The starting design was an antibody Fv that had no well-defined position when modelled against its target, a YolD-like protein from Cytophagales (possibly a single domain of it). All structures and effects described here were computed, with outcomes drawn from comparisons of predicted interfaces, and none was measured.

Target: MKTVEKIEKEQIKQLKFCRKEVLADKDARKKRDFDLMRAQALGNLLKNKVSITFETADEKVYQVQTTIWAVGSEFVCLKSDISIPINSIIEIE

Starting design: VH: EVQLQQSGAELVRPGALVKLSCKASGFTDTNRSMHWVKQRPEQGLEWIGWINAYLGIIIYDPRFRGKASITADTSSNTAYLQLSSLTSEDAAVYYCATDVREGSPYLNYWGQGTTLTVSA VL: DIQMTQSPSSLFASLGGKVTITCKASQDVDKELAWFQHKPGKGPRLLIHYASRLQPGIPSRFSGSGSGRDYSFSISNLEPEDIATYYCLQSDAGITFGGGTKLEIK

This is the structural model for those sequences.
């Protein structure tokens, strides 16, 4: 069981990601994709923050509270120079 | 030294299309975003949008969708702003701006601006 | 999108005096707010980021404060070089500039 550490979005620049898919379950990956689309729509419409839980290359788990600027094909963009690979994301709340 | 060099002033006719450029030099990183900002004296500063070609992401302010097209050429470190169907409301100074990756605040570096004049 | 209401739209002040400019966001922007100085013929200059953090090389007579939706920017000991238009900018959700404040010094 991994401890989830809260982090500020500016600190994400310093983290390393290995591009490994962290969700083995196909249904979990589908739920993540749906949650990202929903979070982007809510962020664009209601400007709500979401909670993103993700894993870095050293297998540490972090959580950030933020708005989502954009969801690309491989990355979620939080700010112009801050992004998280989608395959590193465990959960969006 | 970090520098953003913008293309020269443009004089164009209504209904035409123009493509402005912004070349970045002196940066040490390869993952770089570029913002475009419109400035008219009576309207102040307006954010047009942003591109990061490394991430494959482009974002437009809704007011500029259909008007502006932002592209980039990573091999030449050049970003472009294309404006279509020009009207007198598009006459403005256009700036490119960026930030550096490590801990920099937003929009710390600006180009000199490109003046666009639209004349009948 | 987030709206930024900047007040006042223009100011006249005396040399050596103090001015205060405010920005109100339509929602909490979590201190993701910056202040810029813009002079004719030049690109804008970043003065303050994260509501209150002064950029290197900017004189301490510039200051910023605020949280949530309400932010303030002040210039004390006004000098002739401070004649400019000042803008706030939020970067919490997209980017939105305030309407600007034109400062003139008599």

Numbering is sequential along each chain. Antibody residues are marked VH or VL, and unmarked residues belong to the target. Each variant was built on, and compared with, the working design, meaning the best one up to that point.

Variant 1 changed VL isoleucine 95 to methionine in CDR-L3, where no contacts could be assigned. Predicted binding was essentially unchanged. The Fv still lacked a settled position, and the mutation was not kept.

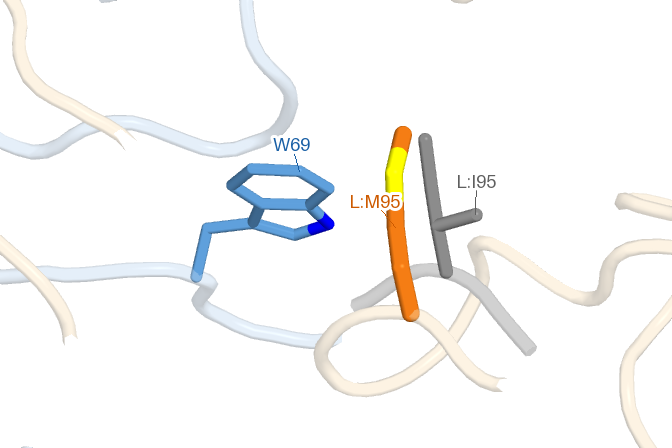
VL isoleucine 95 to methionine is shown with Trp69, with the old side chain in gray, the new one in orange and the target in blue. The close-ups each come from a single predicted structure, whose polar contacts are dashed; a bond that most other predictions lack is treated as absent in the text.

Variant 2 changed VH asparagine 52 to phenylalanine in CDR-H2, again at a residue with no known partner. The predicted effect was negative, and asparagine stayed. The placement remained uncertain, so contacts could not explain the decline.

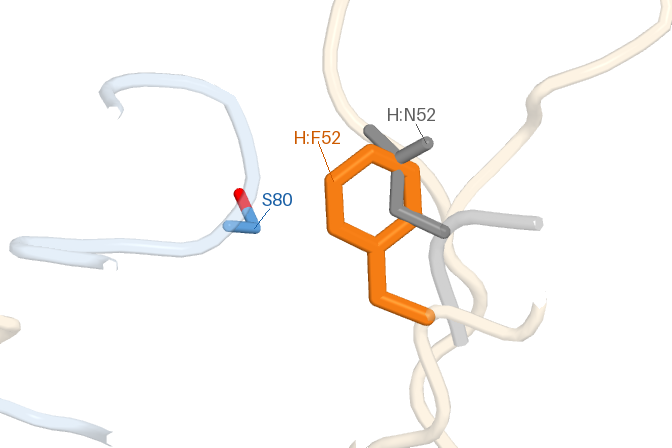
VH asparagine 52 to phenylalanine is shown with Ser80.

In variant 3, VH glycine 103, a CDR-H3 residue without assignable contacts, was mutated to aspartate. Predicted affinity hardly moved. The added carboxylate found no consistent partner and was not retained.

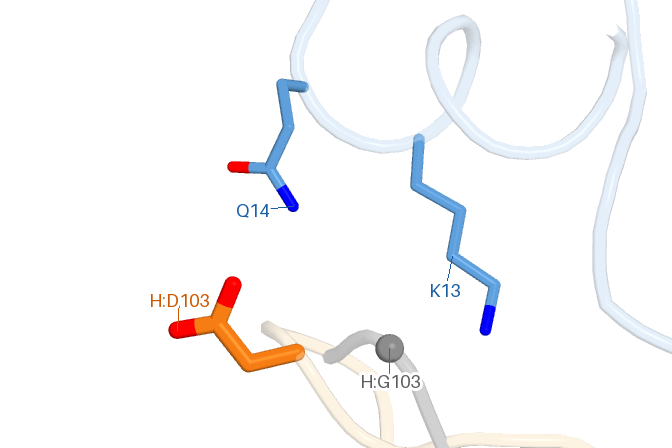
VH glycine 103 to aspartate is shown with Lys13 and Gln14.

Variant 4 changed VH isoleucine 59 to threonine in CDR-H2, whose contacts were likewise undefined. Predicted binding was weaker, and the mutation was dropped. Threonine offers less nonpolar surface, but without a reliable complex the cause remained open.

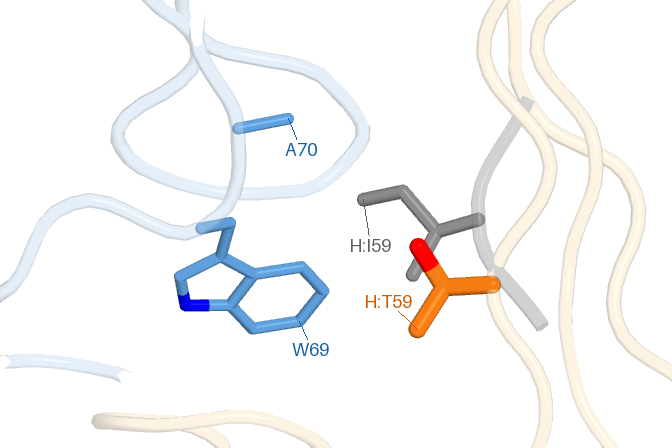
VH isoleucine 59 to threonine is shown with Trp69 and Ala70.

Variant 5 combined VH tryptophan 50 to tyrosine and VH isoleucine 57 to phenylalanine, both in CDR-H2, with VL glutamate 32 to glutamine in CDR-L1. None of the original residues had established partners. The combination was expected to enhance affinity greatly and became the working design.

The Fv now took up a defined position. VH Phe57 lay against Ala70, Gly72, Phe75 and Cys77, a largely nonpolar patch suited to a flat ring, while VH Tyr50 rested on Trp69 and Ser80. VL Gln32 touched Lys9 and Glu10 and hydrogen-bonded to Lys79, and its neutral amide may have avoided repulsion from Glu10. The gain could not be assigned to any one mutation.

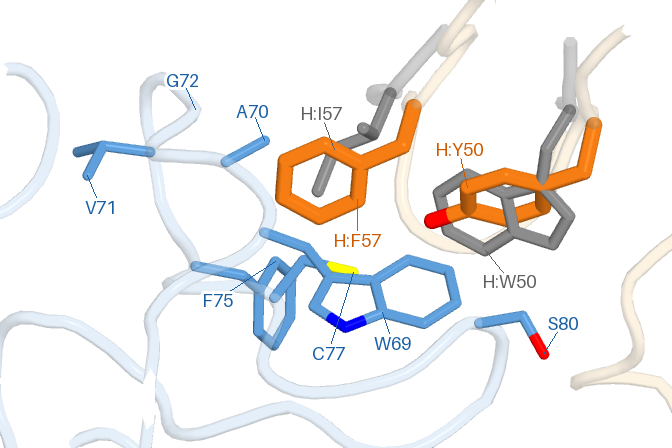
VH isoleucine 57 to phenylalanine and VH tryptophan 50 to tyrosine are shown with Trp69, Ala70, Gly72, Phe75, Cys77 and Ser80.

Variant 6 changed VH leucine 55, which leaned on Phe75 from CDR-H2, to glutamate. Predicted binding was stronger, and the mutation was carried forward. VH Glu55 preserved that contact and added a hydrogen bond to Ser83, suggesting that the site suited a carbon chain with a polar tip. Nearby, VH Tyr50 left Trp69 and hydrogen-bonded to Asp81, including its backbone, and VH Phe57 reached Val76.

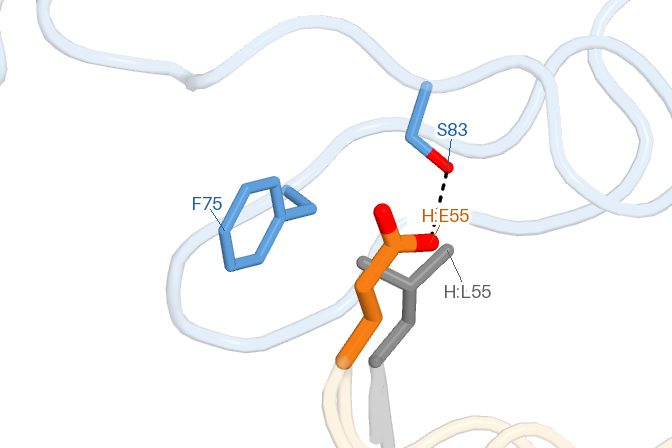
VH leucine 55 to glutamate is shown with Phe75 and Ser83.

Variant 7 paired VH asparagine 52 to serine with VL serine 91 to glycine in CDR-L3. The original residues hydrogen-bonded to Asp81 and Lys79, respectively. The predicted effect was strongly negative, and the pair was rejected. The Fv no longer docked reliably, perhaps because the smaller residues could not supply those bonds, although their separate roles were unresolved.

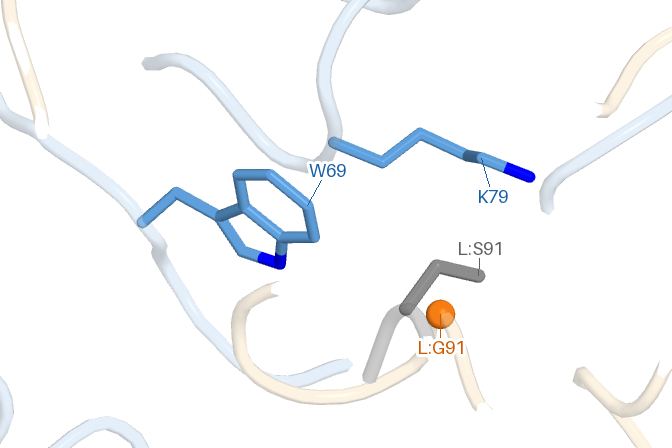
VL serine 91 to glycine is shown with Trp69 and Lys79.

Variant 8 changed VH phenylalanine 57 to tyrosine, at the ring that covered Ala70, Gly72, Phe75, Val76 and Cys77. This was expected to reduce affinity sharply, so phenylalanine remained. A single added hydroxyl left the complex without a defined arrangement. The patch probably had no room for it, or no partner to offset its removal from water.

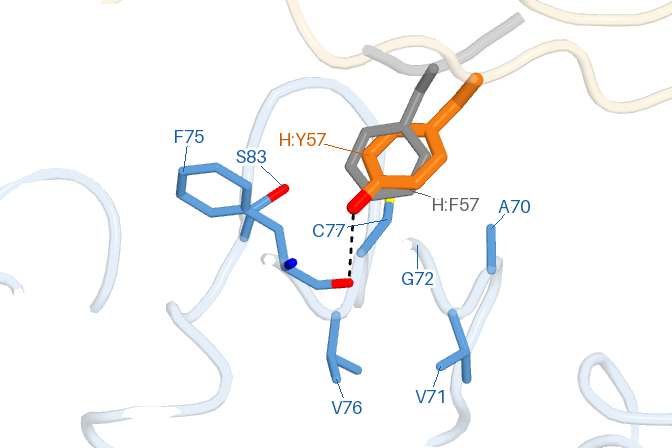
VH phenylalanine 57 to tyrosine is shown with Ala70, Val71, Gly72, Phe75, Val76 and Cys77.

Variant 9 introduced VH tyrosine 106 to histidine in CDR-H3 and VL tyrosine 50 to glutamate in CDR-L2. The former tyrosine lay against Lys79, and the latter only grazed Glu8 and Glu10. Predicted binding stayed level, and neither mutation was adopted.

VH His106 made no lasting contact, and VL Glu50 sat near the like-charged Glu10. The VH Asn52 bond to Asp81 and a salt bridge between VH Asp99 and Lys13 also disappeared. These apparent losses cost little, suggesting that the interactions were peripheral.

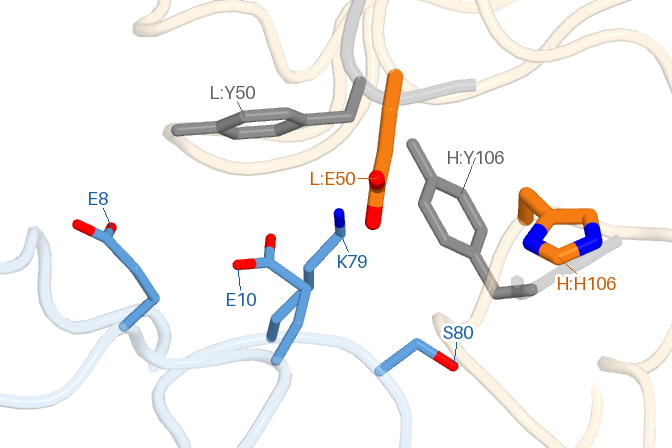
VH tyrosine 106 to histidine and VL tyrosine 50 to glutamate are shown with Glu8, Glu10, Lys79 and Ser80.

Variant 10 altered CDR-L3 with VL serine 91 to aspartate and VL alanine 93 to histidine. The serine hydrogen-bonded to Lys79, while the alanine brushed Lys47 and Trp69. The predicted effect was positive, and this became the working design.

VL Asp91 formed a salt bridge with Lys79 and used its backbone to hydrogen-bond to Trp69, while VL His93 bonded to the backbone of Ile68. VH Asp99 traded its Lys13 salt bridge for a hydrogen bond to Ser80. VH Asn52 released Asp81, and VH Tyr50 kept only its bond to that residue's backbone. Charge pairing and closer attachment of the loop plausibly outweighed these losses, but neither mutation was tested alone.

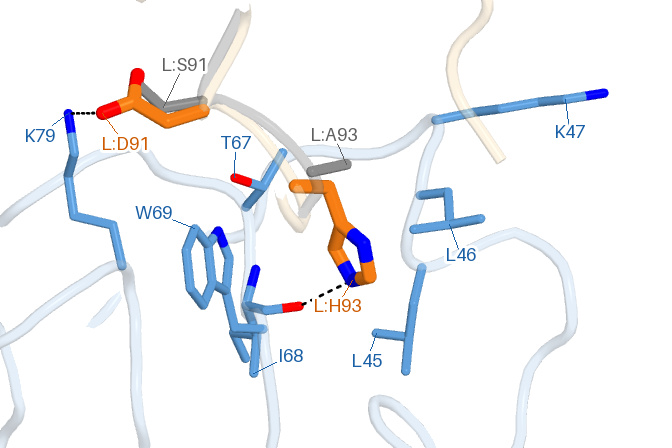
VL alanine 93 to histidine and VL serine 91 to aspartate are shown with Lys47, Thr67, Ile68, Trp69 and Lys79.

Variant 11 changed VL aspartate 92 to glycine. This CDR-L3 residue formed a salt bridge with Lys9, and its backbone hydrogen-bonded to Thr67 and Trp69. Predicted binding weakened, and aspartate was retained.

VL Gly92 kept only the Thr67 bond. The backbone of VH Ser104 gained a bond to Lys13, but VH Asp99 lost its bond to Ser80, as did VL Gln32 to Glu10. Removing the charge and loosening the loop probably both contributed.

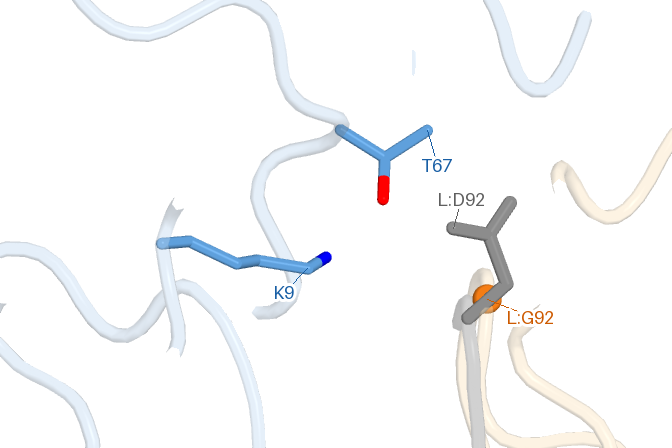
VL aspartate 92 to glycine is shown with Lys9 and Thr67.

Variant 12 combined VH arginine 101 to serine in CDR-H3 with VL aspartate 30 to phenylalanine in CDR-L1. The arginine scarcely reached Lys13, whereas the aspartate lay against Lys49 in a salt bridge. The pair was expected to reduce affinity and was set aside. VH Ser101 remained marginal, and VL Phe30 rested on Lys49 and Thr67. The lost charge pair was the likelier cause, though it was not isolated.

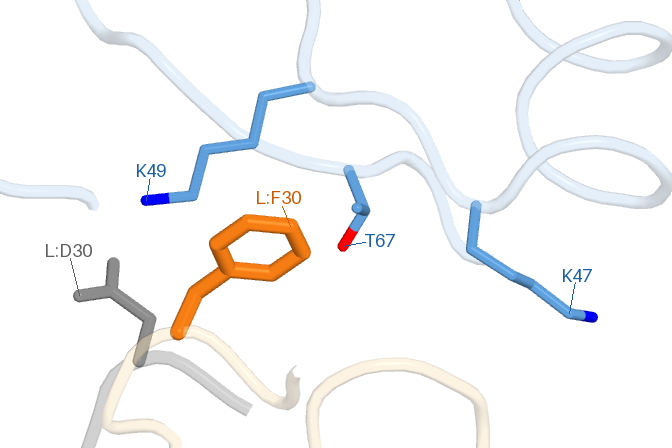
VL aspartate 30 to phenylalanine is shown with Lys47, Lys49 and Thr67.

Variant 13 returned VH glutamate 55 to leucine and changed VL histidine 93 to tyrosine. The glutamate contacted Phe75 and bonded to Ser83, and the histidine bonded to the Ile68 backbone. Predicted binding was much weaker, and both mutations were discarded.

VH Leu55 kept only the Phe75 contact, undoing the mutation favored in variant 6. VL Tyr93 bonded to Asn44 and pressed against Lys47, Ile68 and Trp69, but lacked the bond to Ile68. VH His35 and the VL Asp91 backbone lost hold of Trp69, and VH Tyr50 lost the Asp81 backbone, so the larger ring may have displaced its neighbors.

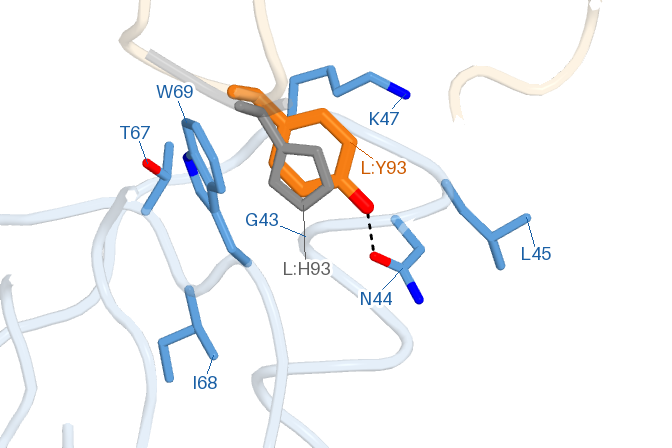
VL histidine 93 to tyrosine is shown with Asn44, Lys47, Ile68 and Trp69.

Variant 14 made three mutations: VH phenylalanine 57 to alanine, VL glutamine 32 to aspartate and VL aspartate 92 to tyrosine. The phenylalanine covered Ala70 to Gly72 and Phe75 to Cys77. The glutamine touched Lys9 and bonded to Glu10 and Lys79, and the aspartate paired with Lys9 while its backbone held Thr67 and Trp69. Predicted affinity fell steeply, leaving the working design unchanged.

VH Ala57 made no steady contact. VL Asp32 formed salt bridges with Lys9 and Lys79 but faced the like charge of Glu10. VL Tyr92 kept the backbone bonds and met Lys47, Lys49 and Thr67, without the Lys9 salt bridge. Uncovering the nonpolar patch was a plausible major cost, though the effects were inseparable.

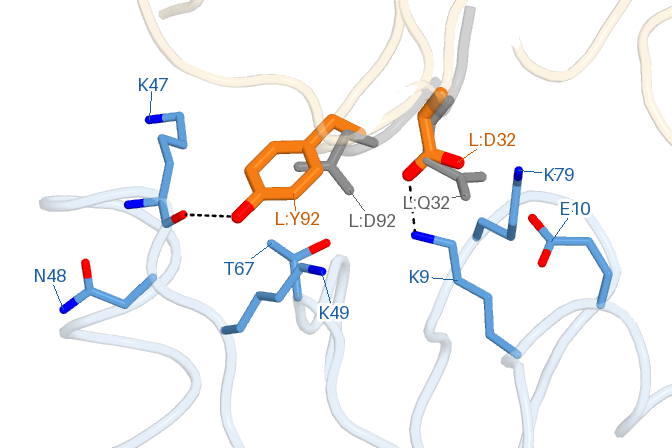
VL aspartate 92 to tyrosine and VL glutamine 32 to aspartate are shown with Lys9, Glu10, Lys47, Lys49, Thr67 and Lys79.

Variant 15 paired VH valine 100 to asparagine in CDR-H3 with VL tyrosine 50 to arginine. The valine backbone bonded to Lys13, and the tyrosine skimmed Glu8 and Glu10. The predicted effect was neutral, and the pair was not kept.

VH Asn100 preserved the backbone bond. VL Arg50 formed salt bridges with both glutamates, and VL Arg53 also engaged Glu8. Neither charge at VL position 50 had made an evident difference, perhaps because water screened this edge of the interface.

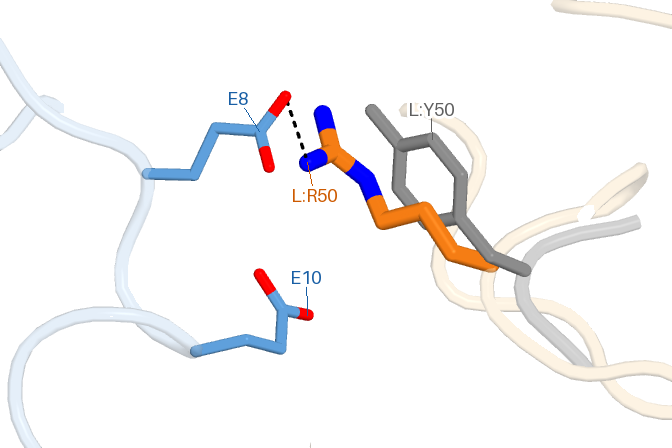
VL tyrosine 50 to arginine is shown with Glu8 and Glu10.

Variant 16 changed VH phenylalanine 57 to leucine and VL aspartate 91 to asparagine, at the residues that covered the nonpolar patch and paired with Lys79, respectively. The result was far weaker predicted binding, and neither was carried forward.

VH Leu57 reached only Cys77, and VL Asn91 merely rested on Trp69. The Fv shifted, breaking the bonds from VH Ser33 to Asp81 and from VH His35 to Ser80. Both mutations looked conservative, but the missing ring and the missing charge could each have unsettled the complex.

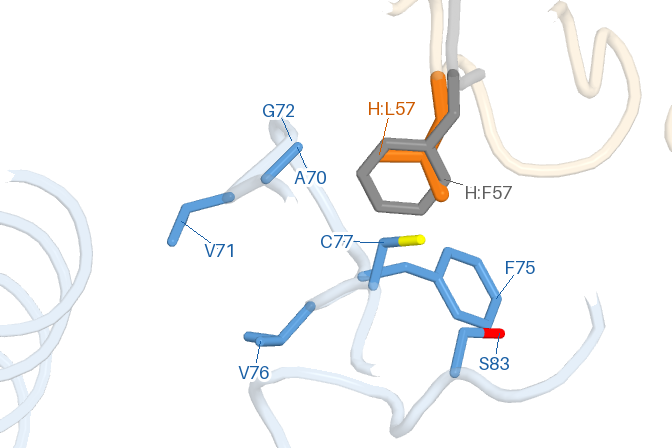
VH phenylalanine 57 to leucine is shown with Ala70, Gly72, Phe75, Val76 and Cys77.

Variant 17 combined VH valine 100 to asparagine, VH arginine 101 to serine and VL isoleucine 95 to methionine. The valine backbone bonded to Lys13, the arginine lay at the limit of contact with it, and the isoleucine sat against Trp69. No appreciable change in affinity was predicted, and the working design stood.

VH Asn100 lost the bond, VH Ser101 stayed marginal, and VL Met95 maintained the Trp69 contact. VH Tyr50 and VH Asn52 regained bonds to Asp81. The Lys13 contacts therefore appeared dispensable or readily offset.

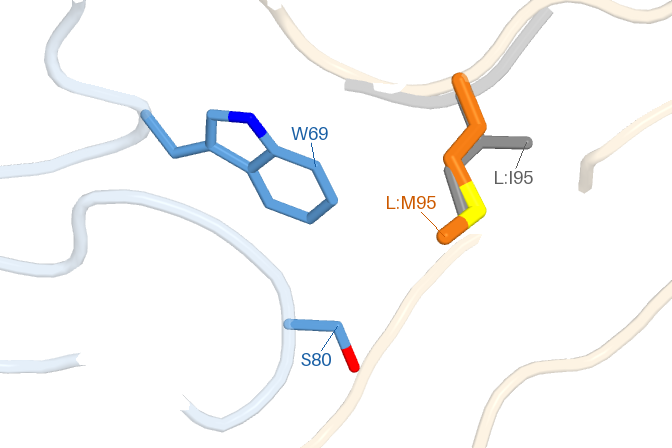
VL isoleucine 95 to methionine is shown with Trp69 and Ser80.

The best design overall was variant 10, which had a well-defined modelled interface and far stronger predicted binding than the starting design. It differed from the start at VH Tyr50, Glu55 and Phe57 and at VL Gln32, Asp91 and His93.

Final design: VH: EVQLQQSGAELVRPGALVKLSCKASGFTDTNRSMHWVKQRPEQGLEWIGYINAYEGFIIYDPRFRGKASITADTSSNTAYLQLSSLTSEDAAVYYCATDVREGSPYLNYWGQGTTLTVSA VL: DIQMTQSPSSLFASLGGKVTITCKASQDVDKQLAWFQHKPGKGPRLLIHYASRLQPGIPSRFSGSGSGRDYSFSISNLEPEDIATYYCLQDDHGITFGGGTKLEIK

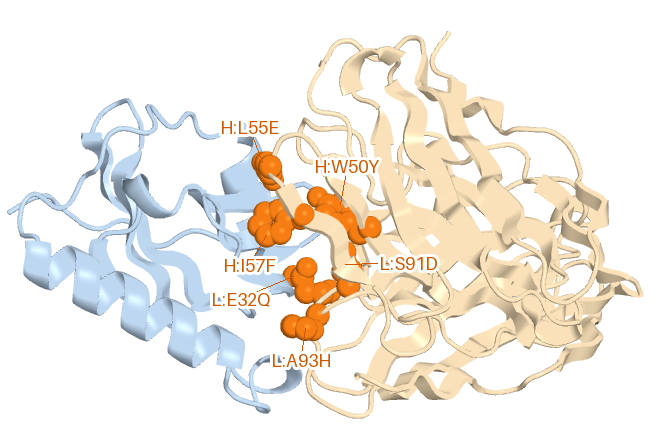
The whole final complex is shown with the target in pale blue, the Fv in pale orange and the side chains that differ from the start as orange spheres.

Taken together, the predictions favored a binder that covered the target's strand surface from Trp69 to Cys77 and met the surrounding lysines with acidic groups. The patch around Ala70, Gly72 and Phe75 called for phenylalanine at VH position 57, with glutamate at VH position 55 reaching Ser83. VH His35, VH Ile59 and VL Ile95 lay against Trp69, and VH Ser33, VH His35, VH Tyr50 and VH Asp99 supplied hydrogen bonds around Ser80 and Asp81. Aspartates at VL positions 30, 91 and 92 matched Lys49, Lys79 and Lys9, respectively, although only position 92 was tested alone. The favored design also placed neutral VL Gln32 between Glu10 and Lys79, and VL His93 at the Ile68 backbone.

Extra salt bridges to Glu8 and Glu10 brought no predicted benefit, and contacts with Lys13 seemed to matter little. The predictions argued against tyrosine or smaller side chains at VH position 57, removal of the carboxylates facing Ser83 and the paired lysines, and bulky aromatic replacements at VL positions 30, 92 and 93, even where these touched more of the target.